# Substitutions in a minibinder against a bacterial DUF1697 domain-containing protein

Target, a DUF1697 domain-containing protein (possibly one domain of it): MSGKRDVFVALYRGINVGGNNPVKMEALRAMHAALGHEDVKSYVQSGNIVFGASGTDKSLEGAIAAAFEKEFGFPAKVMVRGAGDWKKIVAGNPYAEQAAADPKKVHVEVCHGAPDGKRIAALLEKTGGPEAFTIVGEMLYMHAPEGIGRSKFAAGLERACGVPATGRNWRTVEALQGIMEEMKSA

Starting minibinder, 70 residues: MTAEFDLDGKATAKVEMKKLDKDTALVTVLLTRKATGKTYLVAKRGKADEKEFIDILEGNKFEKALPKLR

In silico complex, binder last:
């Protein structure tokens, strides 16, 4: 019996992409509810689930991954972050001015472990574009002045991280913070 | 080209410039804040000229290309 219920976001990678790995958000929300997660909400179809629970990021990731594979028949690529850590991710954005101008041109990778800065710099060199990135701990922030969709650097970035990683644009990052903050105050 | 700077005893900066073409280079900076040990790895394109390298050595120019330490 804990008054220590916290708010978390689960970020799924590679679901509902181009008809591959279809996962209905209703089913995904139901899975989270069956795990005992509270107030389960999804944001868009890319697999952003905000929920209340007790536990650590890693324990929740483990339980979610096991339930996901049992329910959907393939392994989940999921990252969990608590609301406090998400707030720090937002506050730490070195491209805040660029994000204010156009949040879809700023991108983050949420990682399991520190991304490989040498590989990522080599990718930027190879692709030759005007992008910039900053790595802090297990987070990568990136600014694509020409847009994420046109960026060859952005297209290779997740793999170049060298650790499990999932990317989101800044508009999604801010929307998730808003949902998490609303859930905390309810 | 590479260089290392001490930023007023508060941080160190290791800077690498690798030429991409006649006008541009990939500028990579590893900042380490001494108080916390926290590191920031920043990379972007910059001008590929001797003045830019000299400005980096003097600590003036890369601050505009880098996130704030705070």
């Amino acid at each position: 019996m804990s008054g220590k219920r916290d708010v978390f976001v689960a970020l799924y990678r590679g679901i509902n992409v181009g008809g591959n790995n279809p996962v209905k958000m209703e089913a995904l929300r139901a899975m989270h509810a069956a795990l005992g997660h509270e107030d389960v909400k999804s944001y868009v179809q890319s697999g952003n689930i905000v929920f209340g629970a007790s536990g650590t990021d890693k324990s929740l990731e483990g339980a979610i991954a096991a339930a996901f594979e049992k329910e959907f028949g393939f392994p989940a690529k999921v990252m969990v972050r608590g609301a406090g850590d998400w707030k720090k991710i937002v506050a730490g954005n070195p491209y805040a001015e660029q994000a204010a101008a156009d949040p879809k041109k700023v991108h983050v990778e949420v990682c399991h472990g520190a991304p490989d800065g040498k590989r990522i710099a080599a990718l930027l060199e190879k692709t030759g574009g005007p992008e910039a990135f900053t790595i802090v701990g297990e987070m990568l922030y990136m600014h694509a002045p020409e847009g994420i969709g046109r960026s060859k650097f952005a297209a290779g970035l997740e793999r170049a991280c060298g650790v499990p990683a999932t990317g989101r644009n800044w508009r999604t990052v801010e929307a998730l913070q808003g949902i998490m903050e609303e859930m905390k105050s309810a | 080209m590479t260089a290392e700077f001490d930023l007023d005893g508060k941080a160190t900066a290791k800077v690498e410039m690798k030429k991409l073409d006649k006008d541009t280079a990939l500028v990579t900076v590893l900042l380490t804040r001494k108080a916390t040990g926290k590191t920031y790895l920043v990379a972007k394109r910059g001008k590929a000229d001797e003045k830019e390298f000299i400005d980096i050595l003097e600590g003036n120019k890369f601050e505009k290309a880098l996130p704030k330490l705070r």

The site centred on the target strand from A132 to V136, which paired with strand 4 of the binder through backbone hydrogen bonds. Around it, the target presented a helix carrying G117, A121, L124 and E125, a loop from G128 to E131, and another loop at P94. All structures and binding outcomes here came from computational prediction, not from experiment.

## 1. K38Y

Binder K38, on strand 4, rested against target V136. With tyrosine there, predicted affinity fell sharply, and the mutant could not be placed reliably on the target. A rigid ring may have fitted beside V136 less easily than lysine's flexible chain.

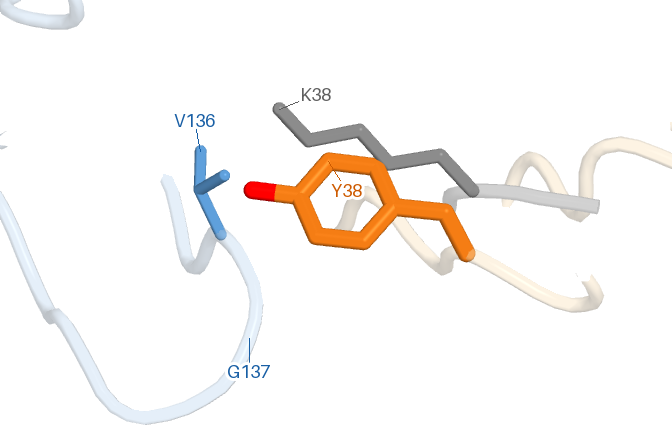
K38Y beside target V136 and G137, with the old side chain gray, the new one orange and target residues blue. Only one of the repeated predictions is pictured each time, with dashes for its possible hydrogen bonds; only those that persist from model to model count as bonds in the text.

## 2. L26V

On binder strand 3, L26 touched L124 and E125 of the target helix. The valine mutant badly underperformed the starting design in silico. No convincing complex emerged, perhaps because valine, a carbon shorter, could not span the gap from sheet to helix.

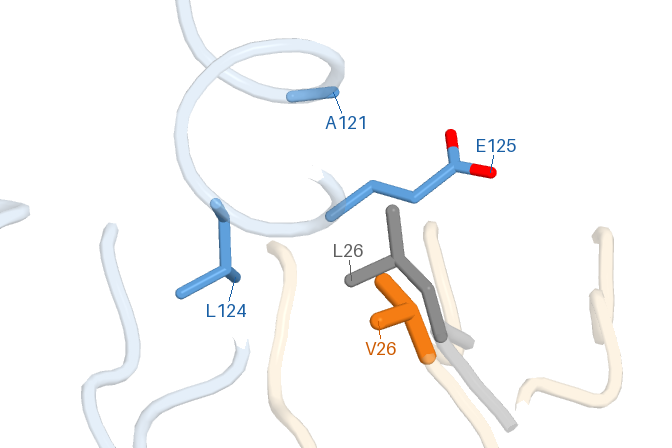
L26V with target A121, L124 and E125.

## 3. L41A

Binder L41, on strand 4, lay against target G117 and I135 and shared a backbone hydrogen bond with I135. Alanine was predicted to be strongly deleterious, leaving the binding mode unresolved. It retains the same backbone groups, so the likely loss was leucine's hydrophobic bulk, which can fill the space beside a helix glycine.

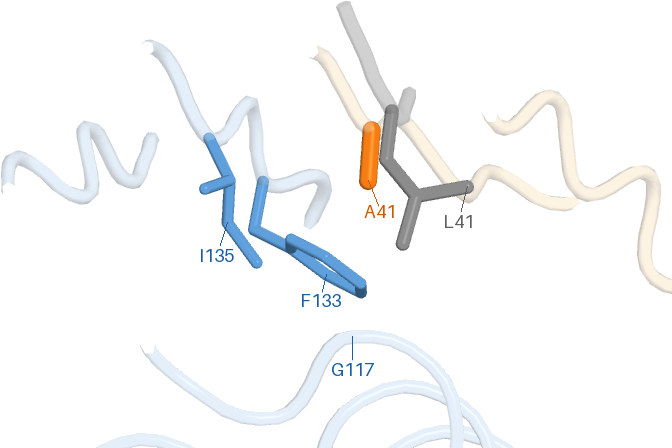
L41A with target G117, F133 and I135.

## 4. R45P

Further along strand 4, binder R45 lay across target G128 and G129 and hydrogen-bonded to the G128 backbone. Proline was predicted to impair binding severely, and no dependable arrangement was found. It cannot donate a hydrogen bond and also distorts strands, so either effect could have been responsible.

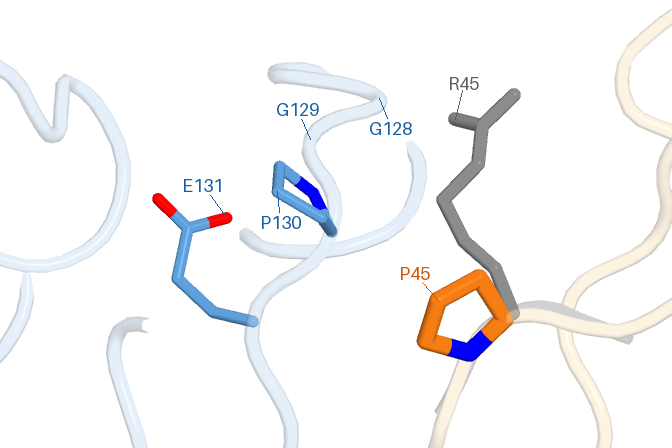
R45P beside the target loop from G128 to E131.

## 5. L20K

Binder L20, on strand 2, leaned on target E125. Predicted affinity fell with lysine, and the binder's placement became uncertain. Although lysine could in principle pair with the glutamate, nonpolar contact may have been worth more here.

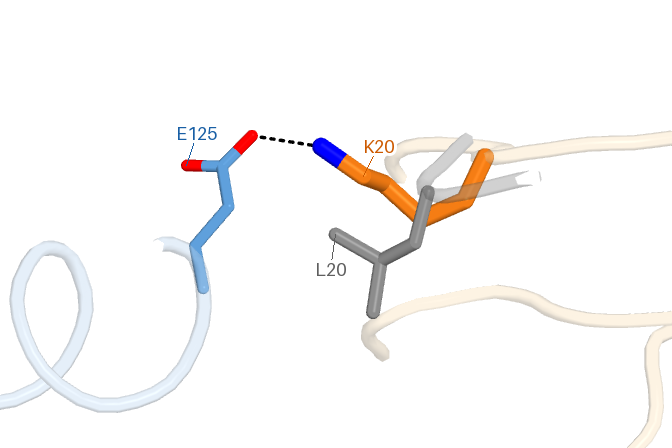
L20K with target E125.

## 6. K18N

Binder K18, also on strand 2, touched target E125 and formed a salt bridge with it. The asparagine mutant underperformed in silico and had no well-defined bound position. A short, neutral amide probably lacked both the reach and the charge to replace lysine.

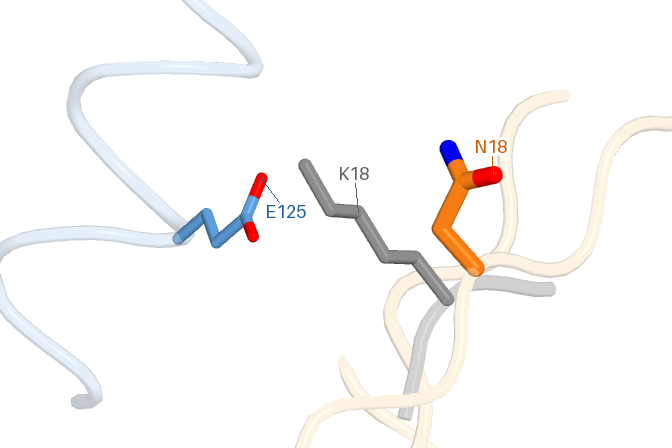
K18N with target E125.

## 7. K18E

This substitution put glutamate in place of the same binder lysine, the partner of target E125. Predicted affinity fell steeply, with no trustworthy complex to inspect. Repulsion between the acids would explain why reversing the charge cost more than removing it.

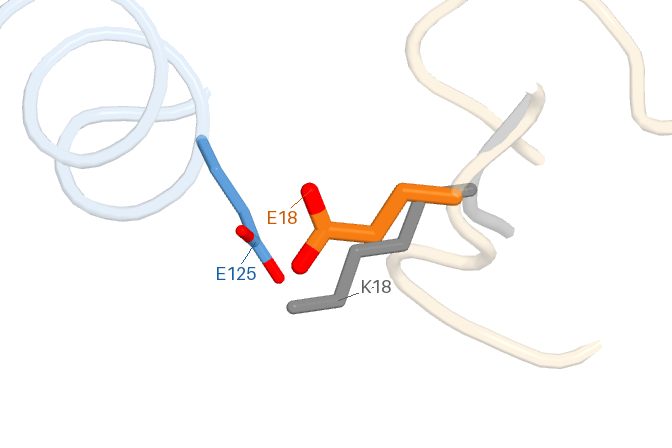
K18E near target E125, with the mutant laid onto the earlier design's pose.

## 8. P67F

P67, in the binder's C-terminal loop, touched target P94. Phenylalanine was predicted to be roughly neutral, so the starting design remained the current lead. F67 made no lasting contact, and binder R45 no longer touched target G129, suggesting that these particular contacts were dispensable.

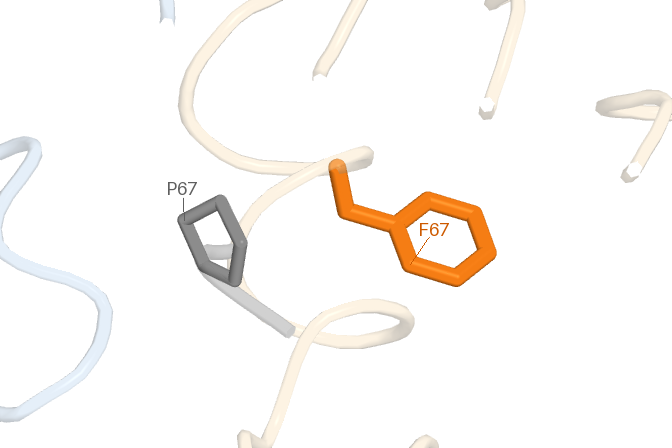
P67F, with the old binder laid onto the new pose.

## 9. T28F, L41W and A43Y

Binder T28, on strand 3, grazed target A121. On strand 4, L41 touched target G117 and I135, while A43 touched target F133 and paired with its backbone. Together, the substitutions were predicted to be highly deleterious, and no reliable complex formed. The large rings may have crowded the paired strands apart, though none could be blamed individually.

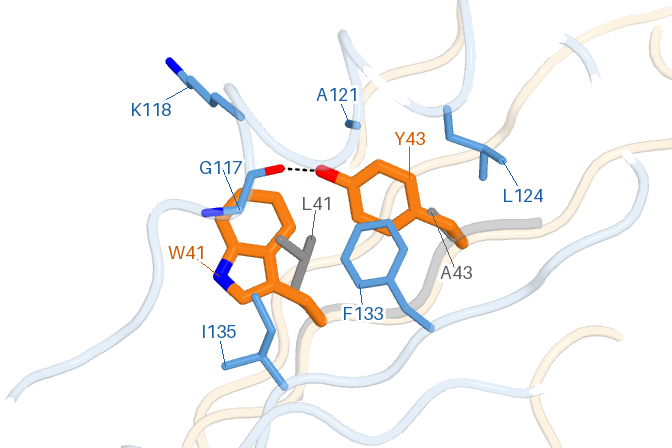
L41W and A43Y among target residues including G117, A121, L124, F133 and I135.

## 10. K38F, L41Q and V42T

Along binder strand 4, K38 met target V136, L41 met G117 and I135, and V42 met T134. The mutant underperformed by a wide margin in silico, and its position was unresolved. An aromatic at 38 and the loss of leucine at 41 echoed earlier single substitutions, but each one's share, like that of V42T, stayed unknown.

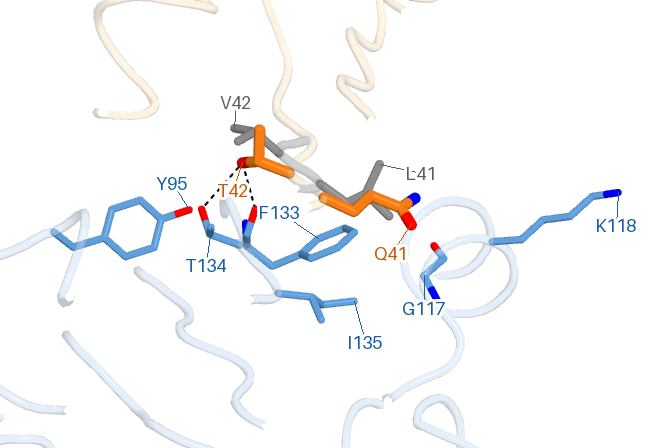
L41Q and V42T with target residues including Y95, G117, T134 and I135.

## 11. G46V

Binder G46, on strand 4, had no consistent contact with the target. With valine, predicted affinity rose greatly, and this mutant became the current lead.

V46 did not engage the target either, although binder R70 gained contact with target G92. The contacts hardly accounted for so large a gain. Valine favors strand geometry far more than glycine does, so it may have steadied the binding strand from within.

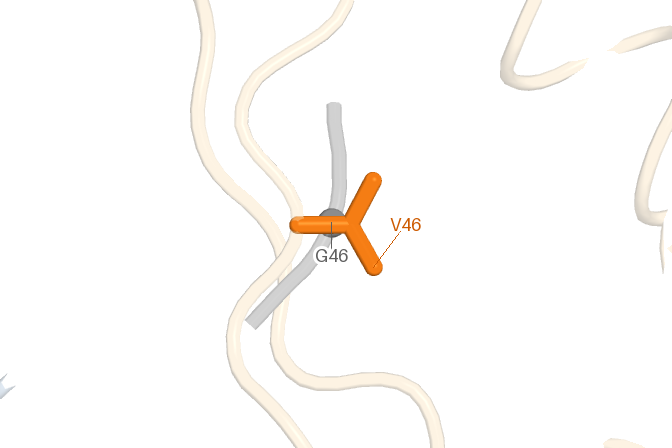
G46V in the binder.

## 12. V42D

In the current lead, now carrying G46V, binder V42 sat against target T134. Aspartate was predicted to impair binding severely.

D42 hydrogen-bonded to T134, and binder Y40 also reached that threonine. However, binder K38, L41 and P67 lost their packing against target V136, I135 and P94, respectively. Aspartate is a poor strand former and costly to remove from water, which probably outweighed the new bond.

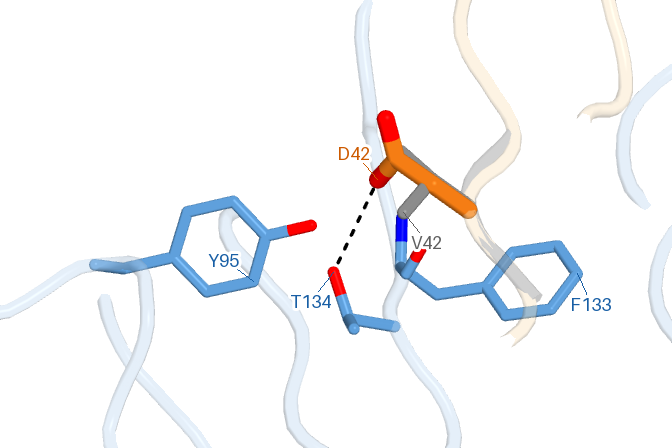
V42D with target Y95, F133 and T134.

## 13. K68Q

K68, in the binder's terminal loop, only brushed target N93 and P94. The glutamine mutant underperformed the current lead in silico.

Q68 settled against P94 and binder Y40 gained target T134, but binder L26, P67 and R70 lost contact with target E125, Y95 and G92, respectively. Those losses, or the missing positive charge, may have outweighed the closer local fit.

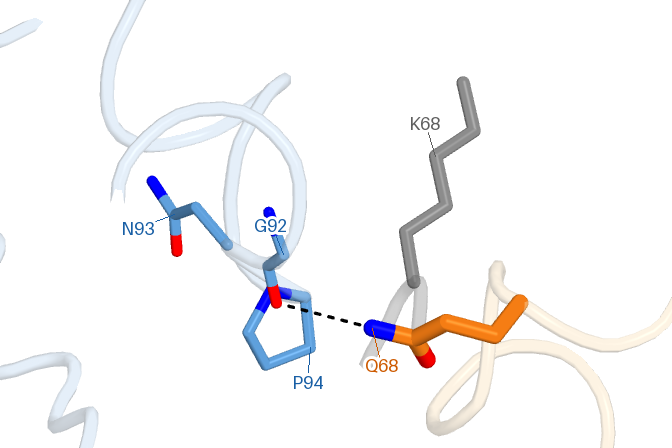
K68Q near target G92, N93 and P94, with the old binder laid onto the new pose.

## 14. L69D

The next binder residue, L69, made glancing contact with target P94 and T134. Predicted affinity fell heavily with aspartate. D69 had no stable partner, binder P67 lost target Y95, and binder R70 lost target G92. The leucine may have helped seat the whole tail in a way that a water-seeking carboxylate could not.

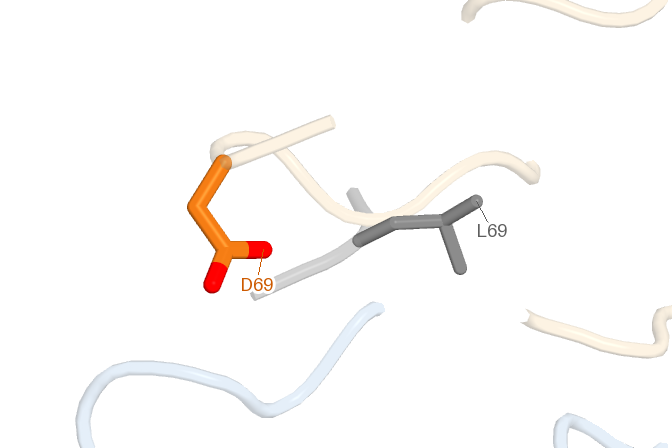
L69D, with the old binder laid onto the new pose.

## 15. L41I, R45Y and K68R

In the current lead, binder L41 touched target G117, F133 and I135, R45 held the target loop at G128 and G129, and K68 skimmed target N93 and P94. The combination was predicted to be strongly deleterious and gave no credible bound arrangement. A changed shape at 41 or the loss of arginine at 45 was a plausible cause, but the effects could not be separated.

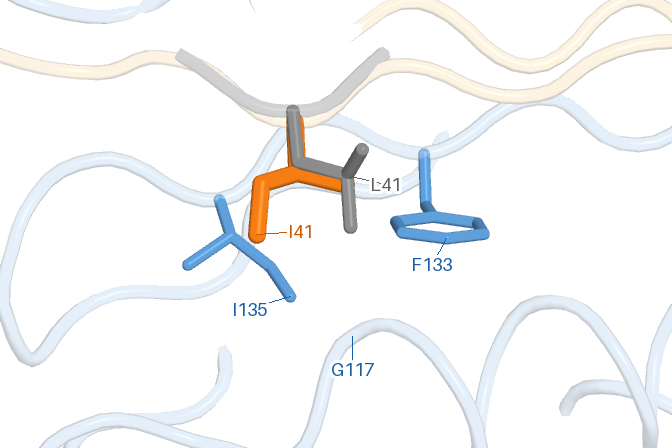
L41I with target G117, F133 and I135.

## 16. R45S, K68Y and R70L

Binder R45 and the terminal R70 hydrogen-bonded to the target backbone at G128 and A91, respectively. R70 also touched target G92, and K68 lay near target P94. This mutant greatly underperformed in silico.

S45 bonded to the backbone of target G129, but Y68 and L70 found no steady partners, and binder P67 left target P94 and Y95. The tail appeared to have let go, possibly in part because every substitution removed a positive charge.

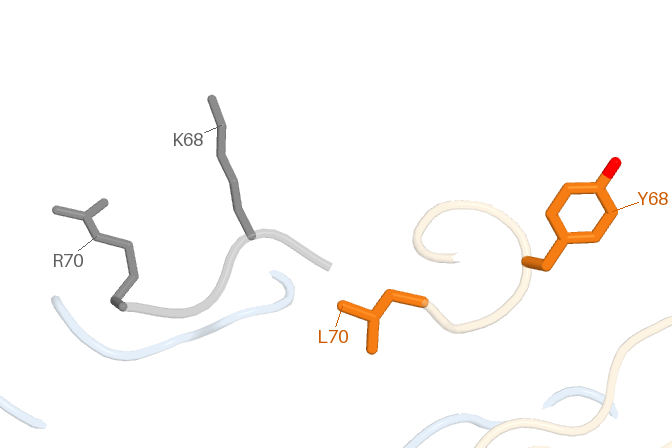
R70L and K68Y, with the old binder laid onto the new pose.

## 17. L26I

Binder L26, on strand 3, still rested on target L124 and E125. Isoleucine was predicted to improve binding, and it joined G46V in the current lead.

I26 kept the same partners, while binder R45 shifted its packing from target G128 to P130. Isoleucine and valine both have strand-favoring β-branching, so the contrast with L26V suggested that leucine's size had to be retained. That comparison was imperfect, because L26V had been made without G46V.

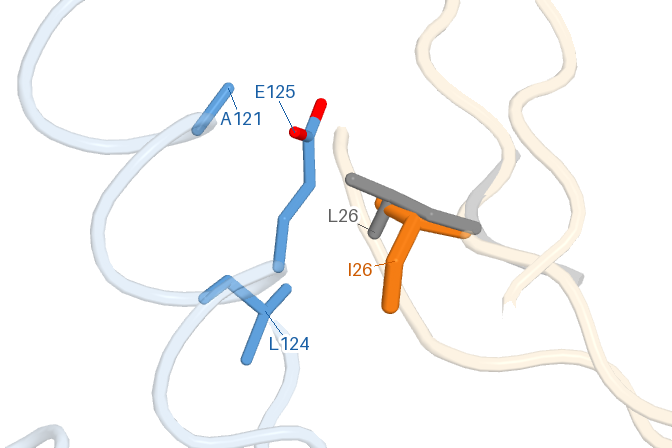
L26I with target A121, L124 and E125.

## 18. T39K, E50A and A65H

Binder T39, on strand 4, lightly touched target I135, V136 and G137. E50 in the binder's first helix and A65 in a loop had no persistent target contacts. Predicted affinity rose, and all three substitutions were carried forward.

K39 remained peripheral, and neither A50 nor H65 engaged the target. Binder Y40 gained target T134, while binder L41 lost target F133. These shifts did not clearly explain the gain, and no single substitution could be credited.

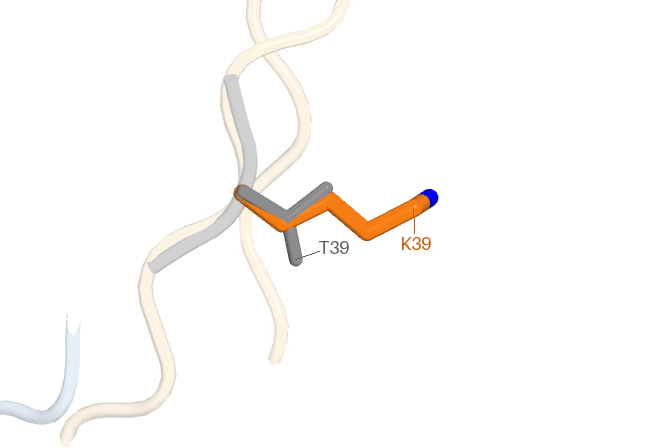
T39K in the binder.

## The final design

The best design carried L26I, T39K, G46V, E50A and A65H: MTAEFDLDGKATAKVEMKKLDKDTAIVTVLLTRKATGKKYLVAKRVKADAKEFIDILEGNKFEKHLPKLR

It far outperformed the starting design in silico, and its interface was modelled with confidence.

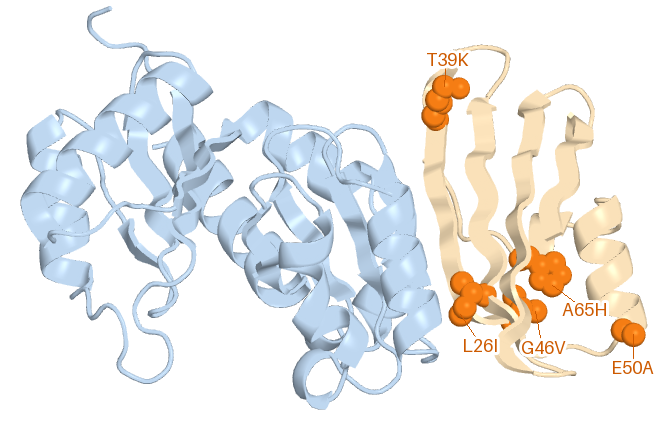
The final complex, with the target pale blue, the binder pale orange and side chains that differ from the start as orange spheres.

## What this target wants from a binder

The predictions favored a binder strand paired with the backbone of target F133 and I135 through positions 43 and 41. Its preferred side chains were a flexible lysine at 38, a bulky aliphatic leucine at 41 and a nonpolar valine at 42. A small alanine at 43 and an arginine at 45, reaching the target's glycine loop, were also retained, though their side chains were tested less cleanly. Valine at 46 helped greatly without a direct contact.

Facing the target helix, the models preferred a full-sized aliphatic residue at 26, ideally isoleucine, along with leucine at 20 and a positive charge at 18. In the final complex, binder K18 still touched target E125 without the original salt bridge, and binder E16 lay near that like charge, an untested feature.

The binder's tail did best with K68, which ended up salt-bridged to target E97, and a hydrophobic L69 against target P94. Binder R70 reached the target backbone at N93, and position 67 tolerated phenylalanine.

The predictions argued against acids at binder positions 18, 42 or 69, shorter side chains at 26 or 41, proline at 45, and additional aromatic bulk along the pairing strand.